# Reading a nanobody interface on an acyl carrier protein

How can a binder grip a surface that is both acidic and greasy? This site on an acyl carrier protein from Bacillaceae mixes glutamate and aspartate with leucine, isoleucine and phenylalanine, largely on helices. Covering nonpolar groups is generally favourable, but covering a charge without giving it a partner is costly.

Target sequence: MEINNECFIKILKQFVKQDIEDNWETNLGDLGIDSMASIEVLLEIEENYNISFPDELLTADTFSSAKSLWESLELLLVNEGSENEGIV

Starting nanobody sequence: QVQLQESGGGLVQPGGSLRLSCTASESIDSAYRVGWYRQISGKERELVARIRIRRGRPDYSDSVKGRFTITRDNTKNTVYLQMNSLKRGDTAVYYCNAIRFKGGDVEIIWGQGTQVTVSS

Predicted structure:
């Protein structure tokens, strides 16, 4: 089962002018994502994927790059049979 | 920096109601979410309810759905937990937390907790 990242990339394109795939590992702050944009990205991801990030994944490392953020999201999606993302 | 203060805990009979408040020392308009957690004696801290500040959409644990309601009052930087139809199993220390992004960091801020005791 492959989880494609097209939706994720489309979300990030709303906030980043640079090509996301060319900047997959670039620091998101260096791409212009400030604190407020980080929240909006997170909310868009949660709405589009119908998930909720658990507190344990809400770290500076997670939000350091598109790659880090996608990997955290991918982990949650692999566990999608549990709407609990660690929450009850 | 940001401090959270819980209030409204106390002793209540089964079937009763309490309203908890979580007041932030700064505006919560820029917070990602605010949540209520509880620690029942002898157990790990667990989620009760949370709200995404910028969307207003709440989440509840299954054990409290239909009985508890989380809301916010932006004019007072306060998030409330209305607890109805309380049961002895709701006895716990209730903690508020807030999650915000600041300077490239993610801050998770916890309050000190407020005791809720459901007993006849």
């Amino acid at each position: 089962m492959e989880i494609n990242n097209e939706c994720f990339i489309k979300i990030l394109k709303q906030f980043v002018k640079q090509d996301i795939e060319d900047n997959w590992e670039t620091n998101l702050g260096d791409l212009g994502i400030d604190s407020m944009a980080s929240i909006e990205v997170l909310l868009e991801i949660e709405e589009n994927y119908n998930i909720s990030f658990p507190d344990e994944l809400l770290t500076a490392d997670t939000f350091s790059s598109a790659k880090s953020l996608w990997e955290s999201l991918e982990l949650l999606l692999v566990n999608e049979g549990s709407e609990n993302e660690g929450i009850v | 920096q940001v401090q959270l203060q819980e209030s409204g805990g106390g002793l209540v009979q089964p079937g009763g109601s309490l309203r908890l408040s979580c007041t932030a020392s700064e505006s919560i308009d820029s917070a990602y979410r605010v949540g209520w957690y509880r620690q029942i004696s002898g157990k790990e801290r667990e989620l009760v309810a949370r709200i995404r500040i910028r969307r207003g959409r709440p989440d509840y644990s299954d054990s409290v759905k239909g009985r508890f309601t989380i809301t916010r009052d932006n004019t007072k930087n306060t998030v409330y937990l209305q607890m109805n139809s309380l049961k002895r199993g709701d006895t716990a220390v209730y903690y508020c937390n807030a999650i915000r992004f600041k300077g490239g960091d993610v801050e998770i801020i916890w309050g000190q907790g407020t005791q809720v005791t459901v007993s006849s």

Numbering runs sequentially along each chain and follows no antibody scheme. All structures and binding changes here are computed, and none is confirmed by measurement. Each design makes one edit to the nanobody's running best, initially the starting sequence.

## 1. V106Y

Does V106Y undermine what the running best already does well against the target?

Prediction: Yes, it undermines it. Val106 in CDR3 rests against the target's Leu58, Thr59 and Phe63. Tyrosine trades Thr59 for Leu42, while the binder's Phe101 loses target Phe63 and its Gly103 loses a backbone hydrogen bond to target Ser35. The larger ring probably displaces its neighbours.

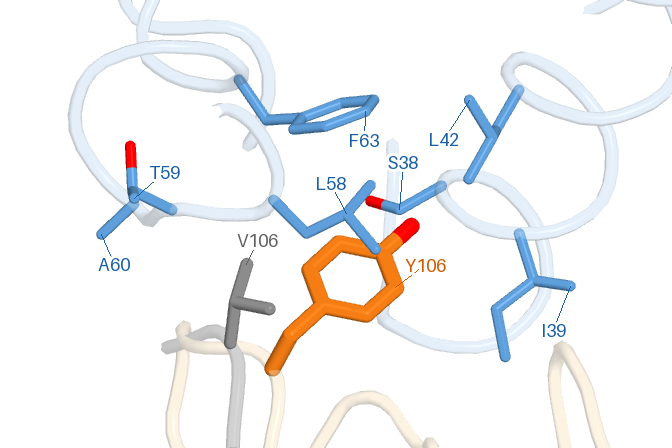
V106Y, old side chain gray and new one orange, near target Leu42, Leu58, Thr59 and Phe63 in blue. Here and below, any dashes link polar atoms that lie close in one sampled model; the text goes by what most predictions agree on, which may be fewer bonds.

## 2. I99L

Does I99L favour binding or disfavour it?

Prediction: Disfavours it. Ile99 in CDR3 touches the target's Leu58. Leucine keeps that contact and also meets target Asp55. A nonpolar group offers a carboxylate little, but the contacts give no clear explanation for the decline.

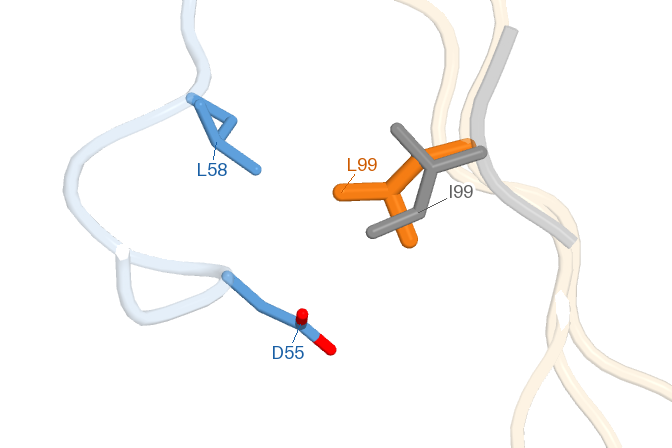
I99L beside target Asp55 and Leu58.

## 3. R50F

R50F: keep or toss, binding-wise?

Prediction: Keep; binding improves, and this becomes the running best. Arg50 in CDR2 hydrogen-bonds to the target's Ser52, which phenylalanine only grazes. The binder's Arg33 also loses its salt bridge to target Glu46 and its hydrogen bond to the target's Phe53 backbone, and binder Asn97 lets go of target Asp55. These losses leave the gain unexplained.

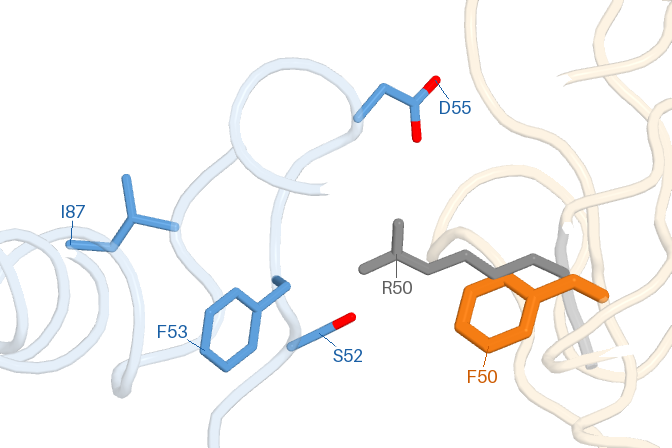
R50F near target Ser52, Phe53, Asp55 and Ile87.

## 4. R54L

Is there any binding benefit from R54L?

Prediction: None. It's a liability. Arg54 in CDR2 lies against the target's Met36 and Ile39 and forms a salt bridge with Glu40. Leucine keeps the nonpolar contacts and adds Leu43 but cannot pair with the acid, and binder Arg55 loses its packing against target Glu47. Extra greasy contact apparently cannot replace the charge.

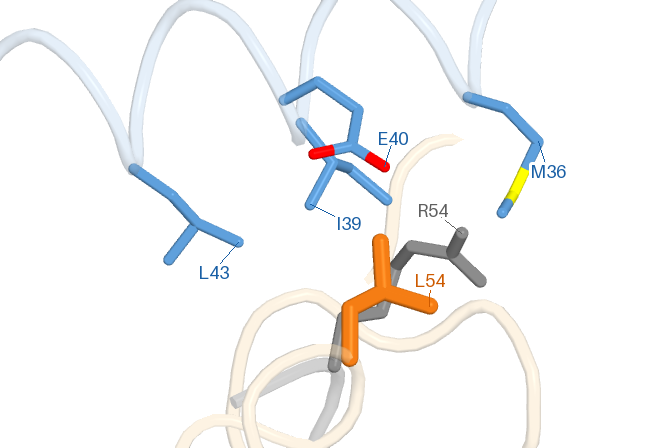
R54L among target Met36, Ile39, Glu40 and Leu43.

## 5. Y32W

Does Y32W undercut the running best's hold on the target?

Prediction: Yes, severely. Tyr32 in CDR1 nestles among the target's Ile39, Leu42, Leu43, Glu46 and Leu58, and hydrogen-bonds to Glu46. The tryptophan design cannot be placed reliably, so its contacts are unknown. A bulkier ring without the hydroxyl may simply not fit.

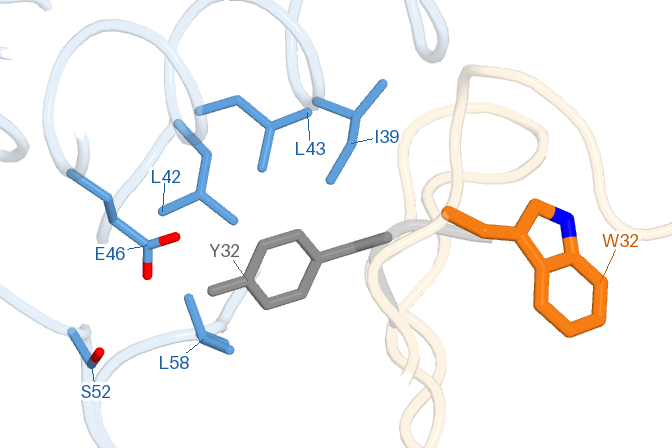
Y32W with target Ile39, Leu42, Leu43, Glu46 and Leu58.

## 6. R54N

Does R54N help binding or hinder it?

Prediction: Hinders it greatly. Asparagine reduces the salt bridge with target Glu40 to a hydrogen bond and gives up Met36 and Ile39. Binder Ser30 loses target Met36 too. Leucine at least keeps the nonpolar contacts, which suggests that both arginine's charge and its long carbon chain matter.

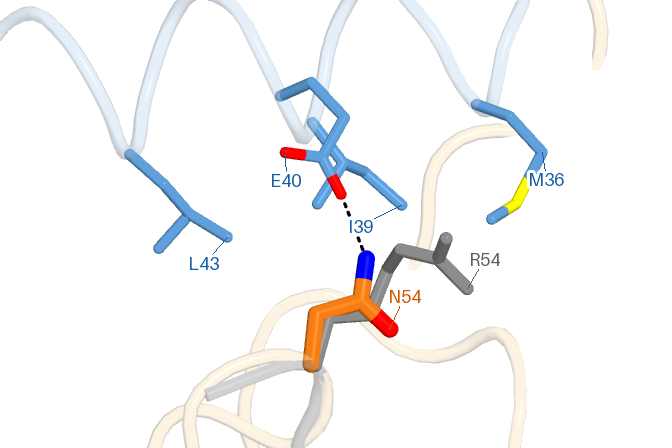
R54N near target Met36, Ile39 and Glu40.

## 7. G104F

G104F: keep or toss for binding?

Prediction: Toss; binding worsens. Gly104 in CDR3 only brushes the target's Ser35 and Ala60. Phenylalanine reaches Leu28, Gly29, Ile33 and Phe63, while binder Phe101 stops leaning on target Ser35. The new contacts look chemically suitable, so the ring may carry a cost in crowding or loop strain.

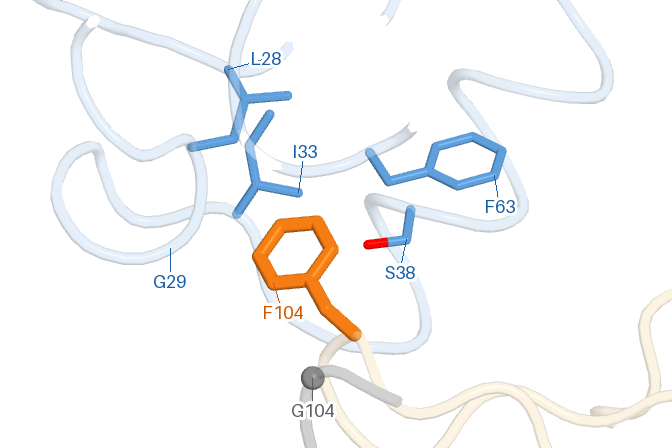
G104F facing target Leu28, Gly29, Ile33 and Phe63.

## 8. R52Q

Does R52Q bring any binding benefit?

Prediction: None. It's a major liability. The binder's Arg52, in CDR2, touches target Leu43, forms a salt bridge with Glu46 and hydrogen-bonds to Ser52. Glutamine retains Leu43 and a neutral hydrogen bond to Glu46. Binder Arg33 regains the target's Phe53 backbone, but binder Arg55 loses packing against target Glu47. An amide seems a poor substitute for the charge.

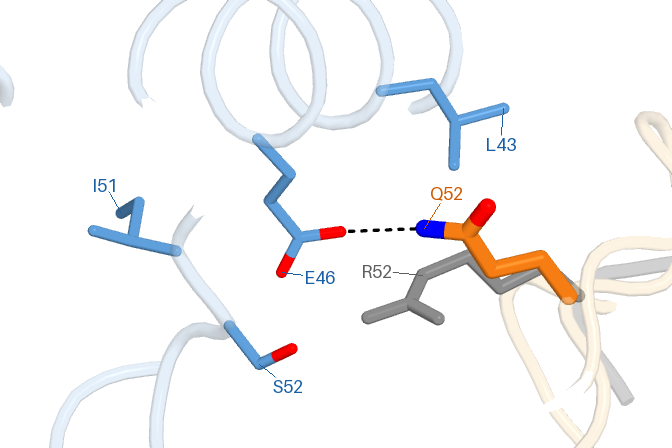
R52Q beside target Leu43, Glu46 and Ser52.

## 9. G104T

Does G104T undermine the running best's grip?

Prediction: No, it builds on it substantially and joins R50F in the running best. Where glycine makes little contact, threonine meets the target's Leu28, Ile33 and Phe63. Binder Gly103 gains a backbone hydrogen bond to target Ser38, although binder Phe101 loses packing against target Ser35. A compact side chain plausibly reaches this nonpolar patch without the cost of a ring.

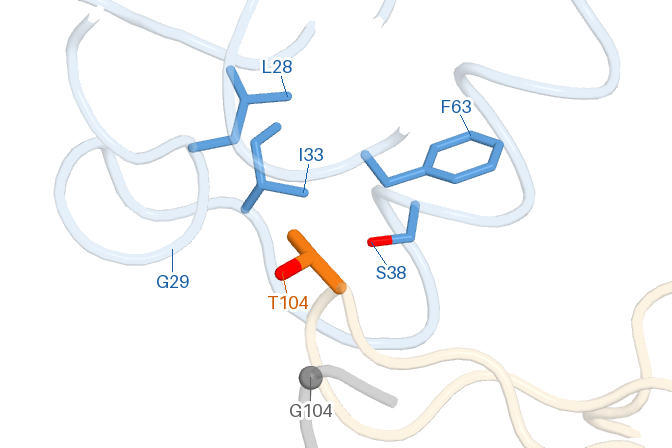
G104T with target Leu28, Ile33, Ser38 and Phe63.

## 10. T104Y

Does T104Y favour binding or work against it?

Prediction: Works strongly against it. Tyrosine keeps target Phe63 but abandons Leu28 and Ile33, lying instead along Asn27, Gly29, Ala60 and Ser64 and hydrogen-bonding to Asn27. Binder Phe101 recovers its packing against target Ser35. The ring seems too large for threonine's niche, and its wider reach does not compensate.

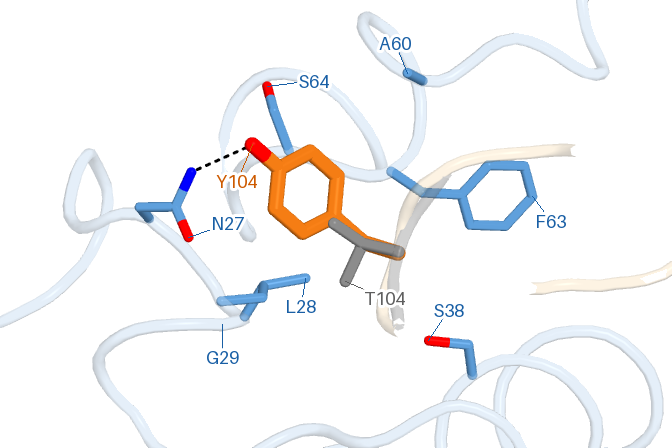
T104Y near target Asn27, Leu28, Gly29, Ala60, Phe63 and Ser64.

## 11. R52N

For binding, is R52N one to keep or toss?

Prediction: Toss; binding worsens sharply. Short, neutral asparagine hardly reaches the target's Leu43 and Glu46, and the hydrogen bond to target Ser52 disappears. Binder Arg33 picks up target Glu46 and the Phe53 backbone, yet this alternative salt bridge apparently cannot stand in for the original.

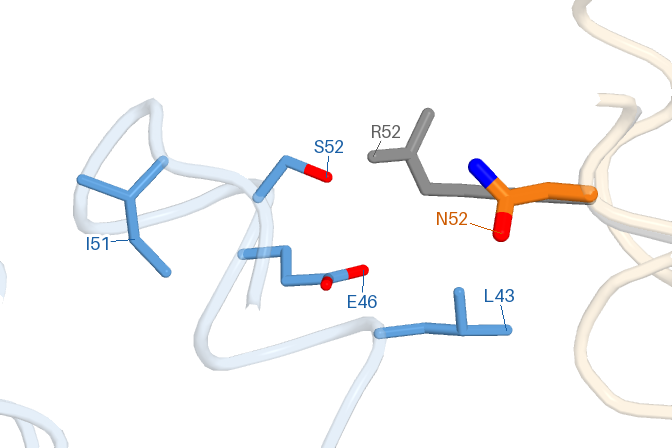
R52N near target Leu43, Glu46 and Ser52.

## 12. R52P

Any binding benefit from R52P?

Prediction: None; binding weakens. Proline makes no lasting contact with the target, forfeiting arginine's links to Leu43, Glu46 and Ser52. That fits a need for charge and reach, though the contacts do not explain why the penalty is milder than with either amide.

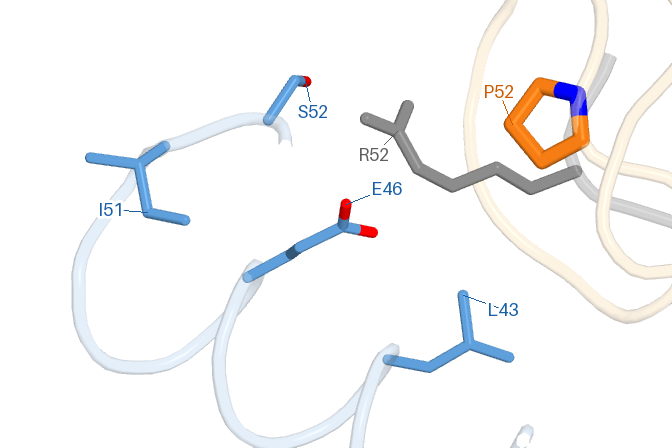
R52P with target Leu43, Glu46 and Ser52.

## 13. R33W

Does R33W undermine what the running best does well?

Prediction: Yes, badly. The binder's Arg33, in CDR1, forms a salt bridge with target Asp55, whereas tryptophan merely rests against that acid. Binder Phe101 regains packing against target Ser35, and binder Arg55 loses it against target Glu47. Replacing the carboxylate's charged partner with a bulky ring is the likely cost.

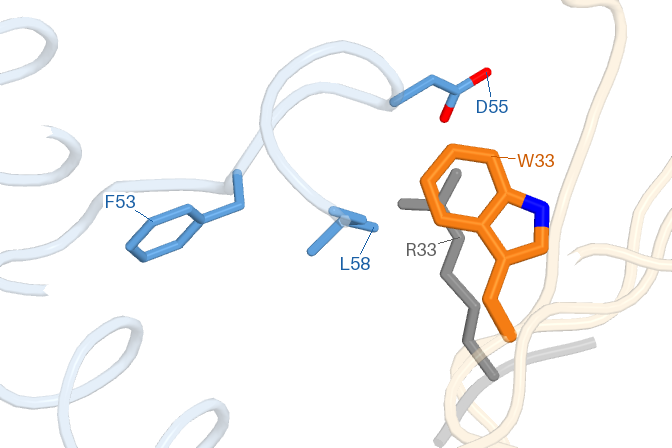
R33W beside target Phe53, Asp55 and Leu58.

## 14. R52H

Is R52H favourable or unfavourable for binding?

Prediction: Unfavourable. Histidine only skims the target's Leu43 and Glu46 and drops the hydrogen bond to Ser52, while binder Phe101 regains packing against target Ser35. Shorter than arginine and mostly uncharged at neutral pH, it loses the salt bridge like every other replacement here, probably the shared weakness.

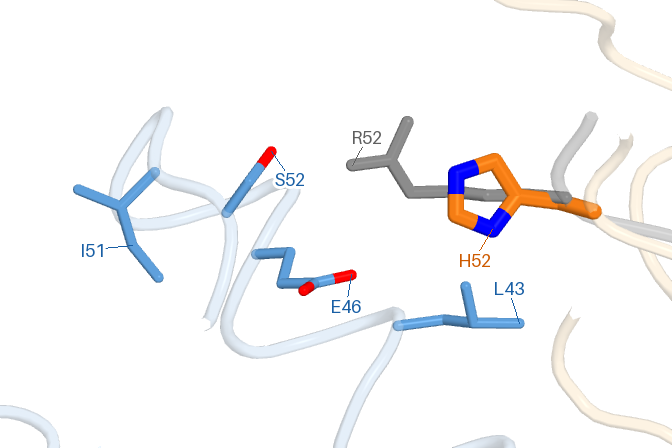
R52H facing target Leu43, Glu46 and Ser52.

## 15. I108F

I108F: keep or toss, as far as binding goes?

Prediction: Keep; binding improves, and the edit enters the running best. Ile108 in CDR3 scarcely reaches the target's Leu58. Phenylalanine settles against both Leu58 and Asp55 with no contacts lost elsewhere. The longer ring appears to close a gap, and binder Arg33 still pairs with the acid.

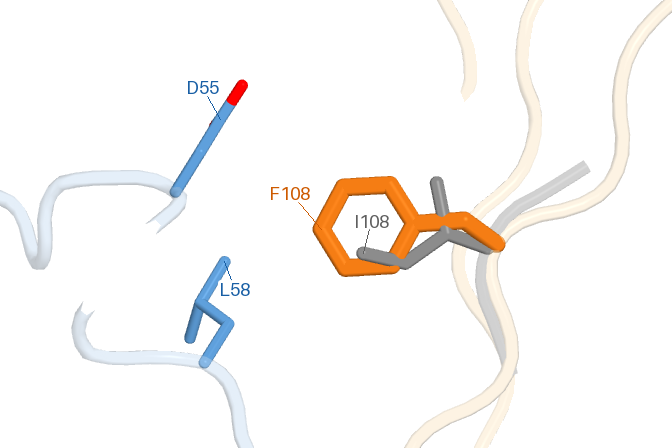
I108F next to target Asp55 and Leu58.

## 16. F101L

Does binding gain anything from F101L?

Prediction: No. It's a liability. Phe101 in CDR3 spans the target's Ser35, Ser38, Ile39, Leu42 and Phe63. Leucine preserves the backbone hydrogen bond to Ser35 but lies against only Ser38 and Ile39, and binder Thr104 loses target Ile33. The smaller side chain seems to underfill the space.

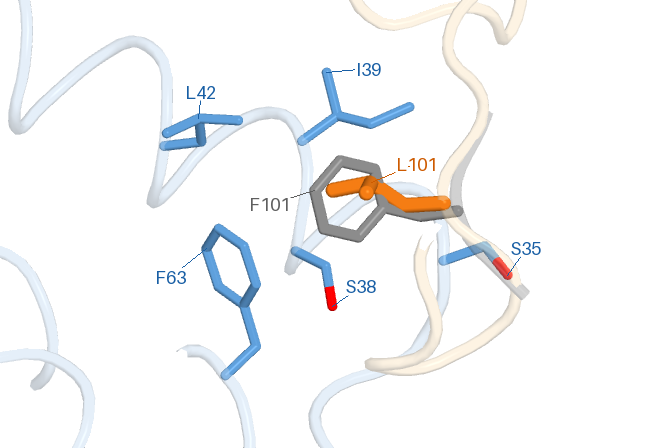
F101L among target Ser35, Ser38, Ile39, Leu42 and Phe63.

## 17. F101D

Does F101D undermine the running best's fit to the target?

Prediction: Yes, drastically. No trustworthy bound arrangement emerges, so aspartate's contacts cannot be described. It presumably suffers from bringing a short, negative side chain to where the ring covers target Ile39, Leu42 and Phe63, on an already acidic protein.

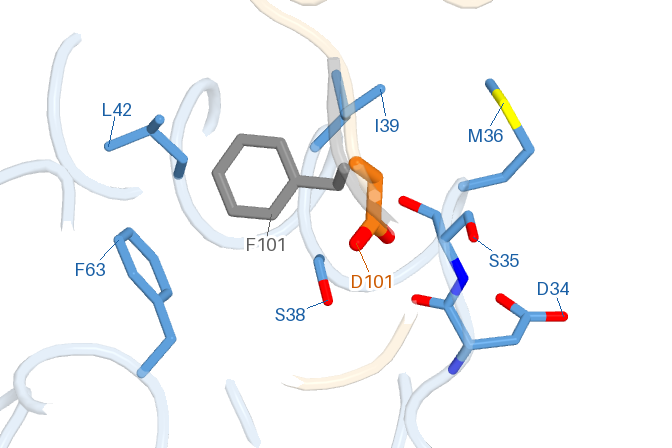
F101D, overlaid on the earlier design's pose, near target Ser35, Ile39, Leu42 and Phe63.

## What this target wants

The best design overall carries R50F+G104T+I108F. It is predicted to bind far better than the start, with a confidently modelled interface.

Final sequence: QVQLQESGGGLVQPGGSLRLSCTASESIDSAYRVGWYRQISGKERELVAFIRIRRGRPDYSDSVKGRFTITRDNTKNTVYLQMNSLKRGDTAVYYCNAIRFKGTDVEFIWGQGTQVTVSS

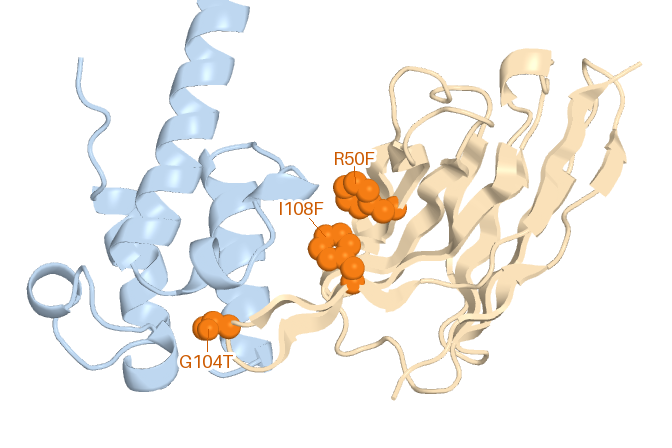
The final complex, with the target pale blue, the binder pale orange and side chains that differ from the start as orange spheres.

The predictions favour long, positive side chains opposite the acids. Binder Arg33 pairs with target Asp55, binder Arg52 with target Glu46, and binder Arg54 with target Glu40. Binder Arg55, never edited, bridges target Glu40, Glu44 and Glu47. Arginine is not preferred everywhere: at binder position 50, where it forms no salt bridge, phenylalanine does better.

On the nonpolar surface, the predictions favour matching size to space. The binder's Tyr32 and Phe101 cover target Ile39 and Leu42, with Tyr32 also hydrogen-bonding to Glu46. Compact binder residues Thr104 and Val106 flank target Phe63, and binder Phe108 reaches target Leu58. The backbone of binder Phe101 and Gly103 secures CDR3 at target Ser35, with Gly103 also holding Ser38.

They argue against neutralising the tested salt bridges, putting aromatic rings at binder positions 104 or 106, enlarging Tyr32, swapping Ile99 for leucine, and making Phe101 smaller or acidic.